Q: One asparagine in a target loop takes hydrogen bonds from the backbone of this antibody's heavy chain. The target is an HNHc domain-containing protein from an uncultured Caudovirales phage, and numbering runs sequentially along each chain.

Target: MTDKSDMIIKLRLEGKTYIEIQELTGASKGTISHHVGKGQKDKTRERRIRYRKDIKEHIRDVKECNPCVDCGKFFNYYVMQFDHLPQFEKKFNLARFHSHTLDLDIVNEEISKCDLVCANCHAERTHIRRIELEGNSDEIPDDELK

Starting Fv: VH: QVQLQESGAEVMKPGASVKISCKATGYFFNLFYMEWMKQRPGGGLEYIGEILPQSGRTYYNEKFKGKATFTADTSSNTAYMQLSSLTSEDSAVYYCARRARTFLYWGQGTTLTVSS VL: DIELTQSPATLSVTPGDSVSLSCRASQSVNNNLHWYQQKSHEPPRLLIKYASLRASGIPSRFSGSGSGTDFTLSINSVETEDFGMYFCGQLTNKPLTFGGGTKLEIK

What kind of evidence is there?

A: All structures and binding outcomes here are computed, and none is measured.

Q: The first step changes heavy-chain phenylalanine 32 to valine and tyrosine 33 to isoleucine. Phe32 rests on target Asp61, Val62 and Cys65. Tyr33 touches Pro67, and its backbone bonds to that asparagine, Asn66.

A: The pair underperforms badly in silico, with no reliable pose. Smaller, branched side chains may fill this surface poorly.

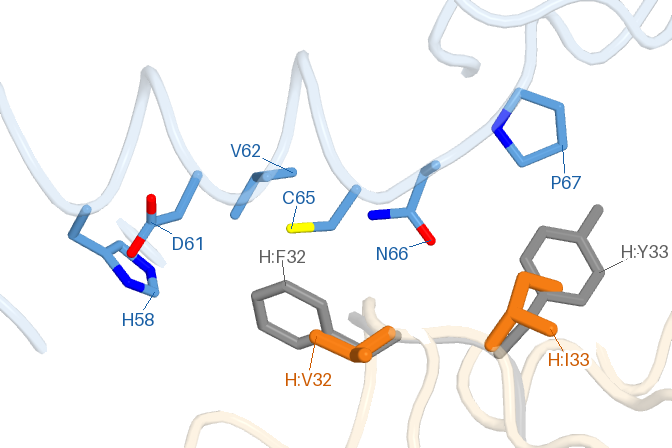
Heavy-chain phenylalanine 32 to valine and tyrosine 33 to isoleucine on the earlier pose, old side chains gray, new orange, and target residues including Val62 and Pro67 blue. Each close-up shows one of several predicted models, with close polar atoms joined by dashes; the text counts only contacts that most of the models share.

Q: And light-chain lysine 94 to arginine? The lysine has no stable contact.

A: This is expected to enhance affinity and becomes the incumbent, the best design so far. Arg94 meets target Pro67 and Gly72, perhaps through its broader tip, while heavy-chain Tyr33 gains packing against Asn66.

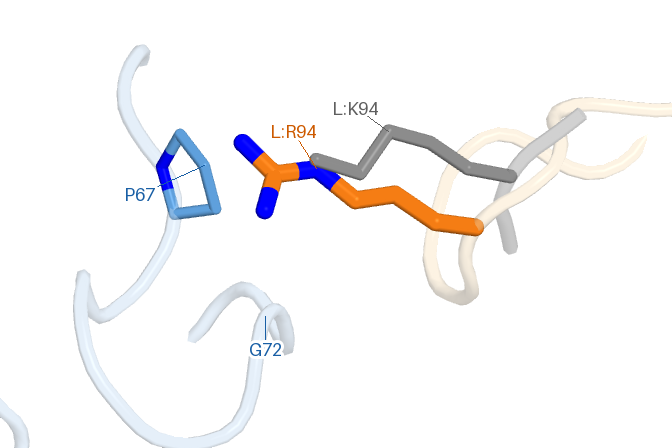
Light-chain lysine 94 to arginine, beside target Pro67 and Gly72.

Q: What about heavy-chain arginine 57 to tyrosine and arginine 99 to valine? Arg57 touches target Val69 and salt-bridges Asp115, near the like-charged Arg125. Arg99 lies against target Phe74.

A: The variant is far inferior by the score and cannot be placed confidently. Losing the bridge or the packing could be responsible.

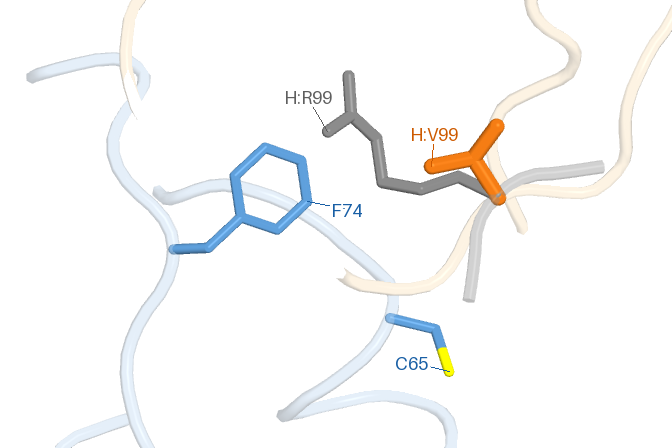
Heavy-chain arginine 99 to valine on the earlier pose, with target Cys65 and Phe74.

Q: Heavy-chain arginine 101 to aspartate? The arginine grazes target Glu64 and Cys65.

A: That is expected to reduce affinity sharply. The pose shifts, and Asp101 just brushes Cys65. Nearby target acids probably repel it.

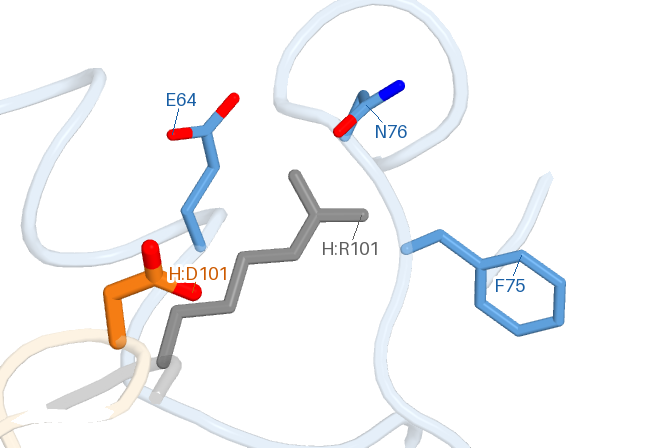
Heavy-chain arginine 101 to aspartate, near target Glu64, Phe75 and Asn76.

Q: Suppose heavy-chain arginine 99 goes to tryptophan, at target Phe74, and light-chain arginine 94 to aspartate, at target Pro67 and Gly72?

A: In silico it underperforms severely, leaving the pose uncertain. Tryptophan may be too bulky, or aspartate too short and acidic.

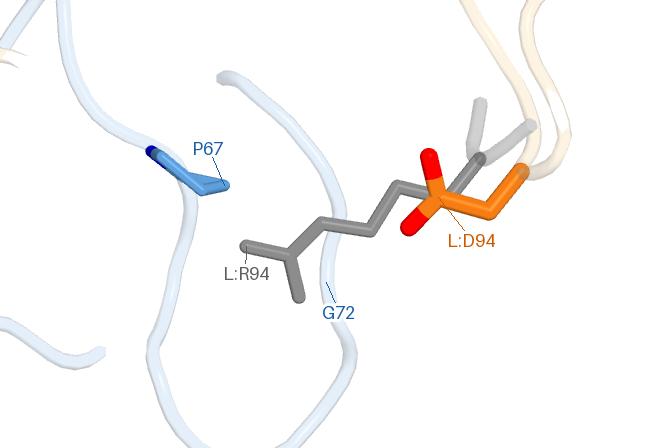
Light-chain arginine 94 to aspartate on the earlier pose, with target Pro67 and Gly72.

Q: Next come heavy-chain phenylalanine 32 to tyrosine and light-chain proline 95 to leucine. Phe32 now touches target His58, Asp61, Val62 and Cys65; Pro95 has no regular partner.

A: Superior by the score, this becomes the incumbent. Tyr32 keeps all that packing except His58 and hydrogen-bonds to Asp61, presumably through its hydroxyl. Heavy-chain Arg98 gains a salt bridge to Asp61, and light-chain Arg94 trades Pro67 for bonds to the target backbone at Cys68 and Val69. Leu95 makes no lasting contact but might reshape its loop, so neither substitution earns sole credit.

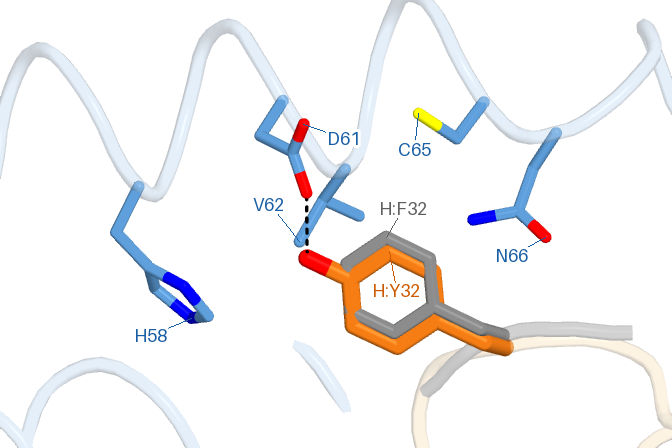
Heavy-chain phenylalanine 32 to tyrosine, with target Asp61, Val62 and Cys65.

Q: How about heavy-chain leucine 31 to arginine, tyrosine 32 to valine and tyrosine 33 to asparagine, with light-chain threonine 92 to proline? Leu31 sits against target Asn108, Ile111 and Ser112 and bonds to Asn66. The tyrosines cover the patch from Asp61 to Pro67, and Thr92 shares a backbone bond with target Phe74.

A: A large reduction in affinity is expected, and no dependable pose emerges. The heavy-chain substitutions plausibly dismantle the packing, while proline may distort the light-chain loop.

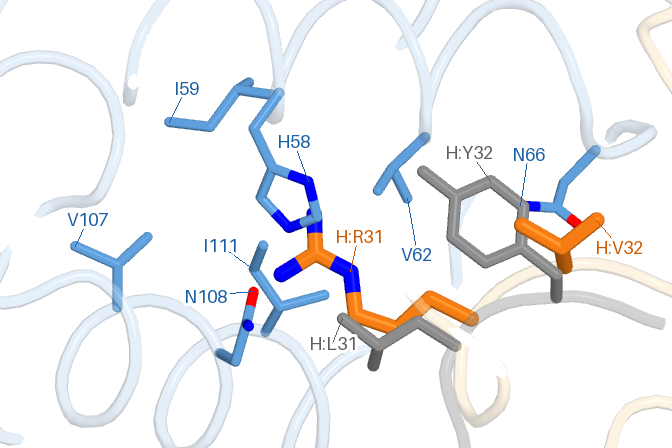
Heavy-chain leucine 31 to arginine and tyrosine 32 to valine on the earlier pose, with target Val62, Asn108 and Ile111.

Q: Now take heavy-chain tyrosine 33 to lysine, tyrosine 59 to threonine and alanine 100 to leucine, plus light-chain arginine 94 to tyrosine. On the target, Tyr33 holds Asn66 and Pro67, Tyr59 nothing consistently, Ala100 skims Cys65, and Arg94 bonds to Cys68, Val69 and Gly72.

A: It is much inferior by the score, with no trustworthy placement. Losing arginine's hydrogen-bond donors is one possible cause.

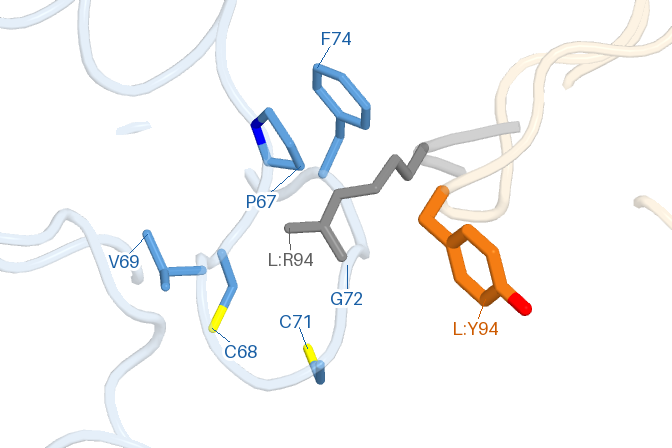
Light-chain arginine 94 to tyrosine on the earlier pose, with target Cys68, Val69 and Gly72.

Q: At those same contacts, what of heavy-chain tyrosine 33 to aspartate and light-chain arginine 94 to histidine?

A: Together they underperform greatly in silico, and the pose is unresolved. Aspartate offers target Pro67 no ring, and histidine may not reach the loop backbone.

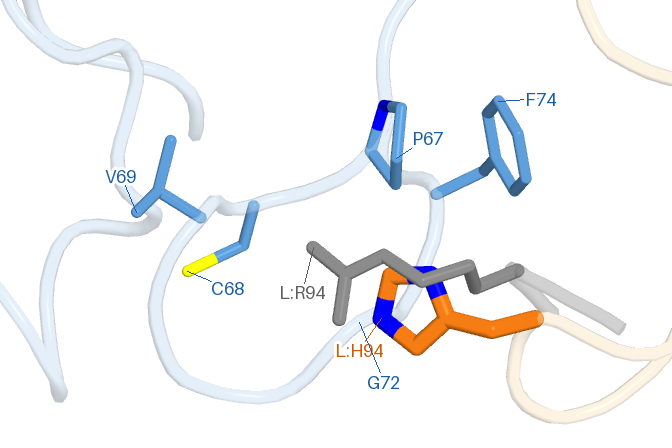
Light-chain arginine 94 to histidine, with target Cys68, Val69 and Gly72.

Q: Another step changes heavy-chain tyrosine 33 to tryptophan, glutamine 54 to asparagine and serine 55 to threonine, with light-chain asparagine 93 to glutamate. On the target, Tyr33 meets Asn66 and Pro67, Gln54 bonds to Ser112's backbone, Ser55 lacks a steady partner, and Asn93 grazes Gly72, Lys73 and Phe74.

A: It is about level by the score, so the incumbent stays. Trp33 adds packing on Asn66, and the other contacts persist, which likely explains the tolerance.

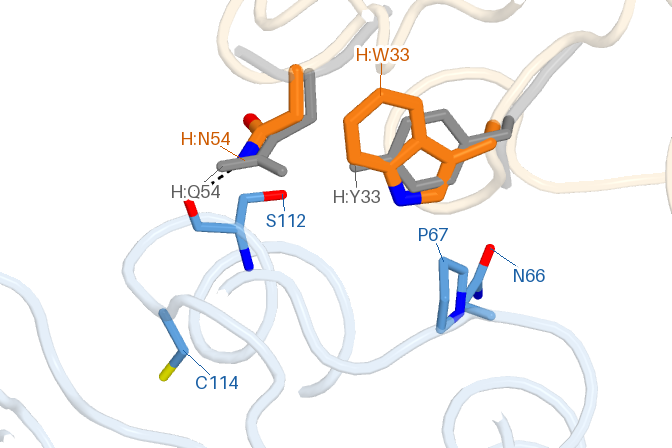
Heavy-chain tyrosine 33 to tryptophan and glutamine 54 to asparagine, with target Asn66, Pro67 and Ser112.

Q: And heavy-chain tyrosine 33 to tryptophan alone, at target Asn66 and Pro67?

A: Expected affinity hardly changes, and it is not adopted. The larger ring keeps both contacts, but its extra packing on Asn66 brings no evident gain.

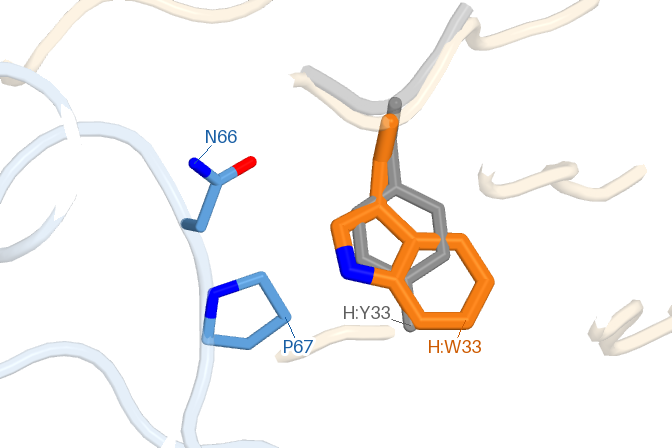
Heavy-chain tyrosine 33 to tryptophan, beside target Asn66 and Pro67.

Q: Light-chain asparagine 93 to serine, where it skims target Gly72, Lys73 and Phe74?

A: Roughly a tie in silico, so the incumbent stands. Ser93 leaves Lys73, light-chain Thr92 loses its Phe74 bond, and Arg94 loses its Val69 bond and Gly72 packing. Those contacts seem dispensable.

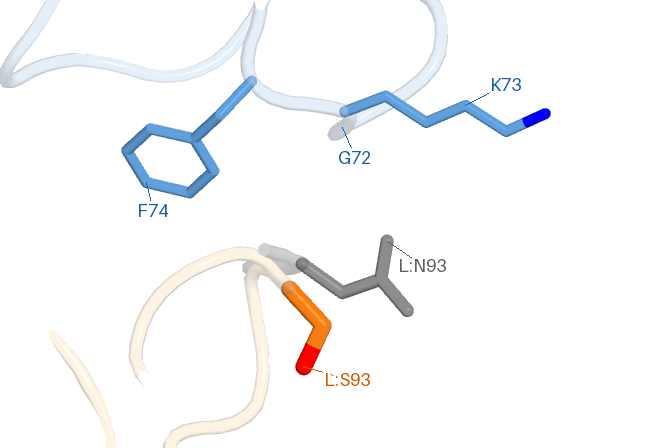
Light-chain asparagine 93 to serine, with target Gly72, Lys73 and Phe74.

Q: Consider heavy-chain phenylalanine 28 to tyrosine, tyrosine 33 to phenylalanine and arginine 98 to tyrosine, with light-chain arginine 94 to lysine. On the target, Phe28 touches His58, Leu104 and Asn108, Tyr33 holds Asn66 and Pro67, Arg98 pairs with Asp61, and Arg94 grips the loop backbone.

A: This is expected to reduce affinity greatly, and no credible pose results. Removing the arginines may matter most, though nothing isolates them here.

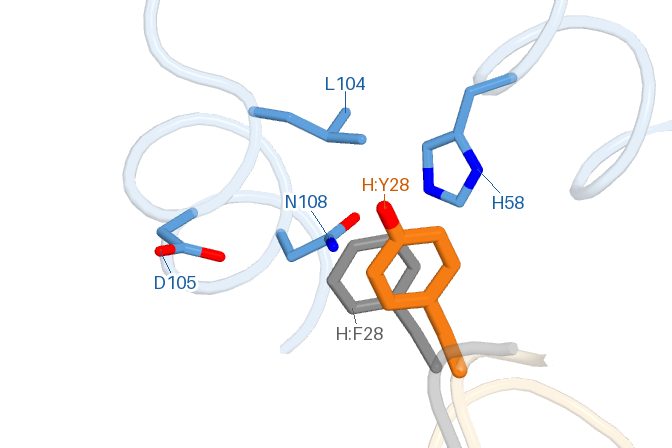
Heavy-chain phenylalanine 28 to tyrosine, with target His58, Leu104 and Asn108.

Q: What about heavy-chain phenylalanine 28 to valine, tyrosine 33 to tryptophan, alanine 100 to glycine and phenylalanine 103 to aspartate? Phe28 and Tyr33 sit as before, Ala100 brushes target Cys65, and Phe103 has no persistent contact.

A: The set outperforms the incumbent in silico and replaces it. Val28 keeps target His58 and Asn108, Trp33 adds Asn66 packing, Gly100 still brushes Cys65, and Asp103 finds no steady partner. Heavy-chain Arg101 gains salt bridges to target Glu57 and Asp61, giving up Glu64 packing and an Asn76 bond, while light-chain Thr92 loses its Phe74 bond. Gly100 or Asp103 may help redirect Arg101, but that is inference.

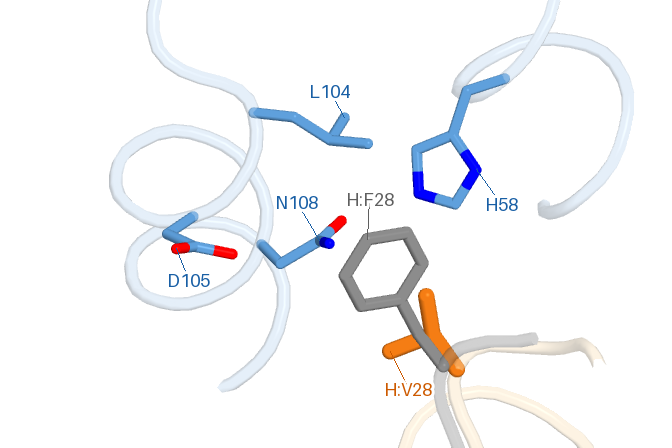
Heavy-chain phenylalanine 28 to valine, with target His58, Leu104 and Asn108.

Q: And heavy-chain glutamate 50 to aspartate, arginine 57 to isoleucine and arginine 101 to serine, with light-chain asparagine 93 to leucine? On the target, Glu50 grazes Pro67, Arg57 holds Val69 and Asp115, Arg101 bridges Glu57, Asp61 and Glu64, and Asn93 skims Gly72 through Phe74.

A: By the score it is inferior. Asp50 and Ile57 lose steady contact, Ser101 merely brushes Cys65, and Leu93 behaves like asparagine. Light-chain Thr92 regains its bond, but heavy-chain Val28 loses His58 and Gln54 its Ser112 bond. The missing salt bridges are the likeliest cost.

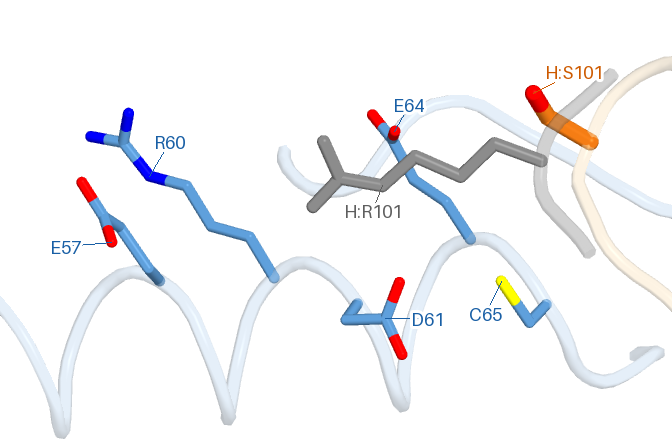
Heavy-chain arginine 101 to serine, with target Glu57, Asp61 and Glu64.

Q: Which design is best overall?

A: The incumbent, far superior to the start by the score and confidently posed. It carries heavy-chain Val28, Tyr32, Trp33, Gly100 and Asp103, with light-chain Arg94 and Leu95.

Its sequence: VH: QVQLQESGAEVMKPGASVKISCKATGYVFNLYWMEWMKQRPGGGLEYIGEILPQSGRTYYNEKFKGKATFTADTSSNTAYMQLSSLTSEDSAVYYCARRGRTDLYWGQGTTLTVSS VL: DIELTQSPATLSVTPGDSVSLSCRASQSVNNNLHWYQQKSHEPPRLLIKYASLRASGIPSRFSGSGSGTDFTLSINSVETEDFGMYFCGQLTNRLLTFGGGTKLEIK

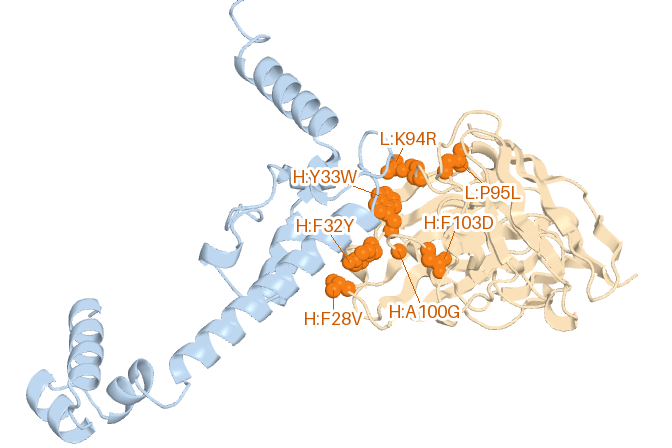
The final complex, target pale blue and binder pale orange, with side chains that differ from the start as orange spheres.

Q: So what does this target want from a binder?

A: The predictions favor a heavy-chain loop whose backbone bonds to target Asn66, with leucine at 31 against Ile111, tyrosine at 32 bonding to Asp61, and tyrosine or tryptophan at 33 over Pro67. An amide at heavy-chain 54 suits target Ser112.

Around that core they favor arginines: heavy-chain 101 for target Glu57, Asp61 and Glu64, 57 for Asp115, 99 for Phe74, and light-chain 94 for the loop around Gly72. Light-chain 93 appears tolerant. They disfavor aspartate at heavy-chain 101 and, judging only from combined substitutions, replacing the other arginines or losing the rings at heavy-chain 32 and 33.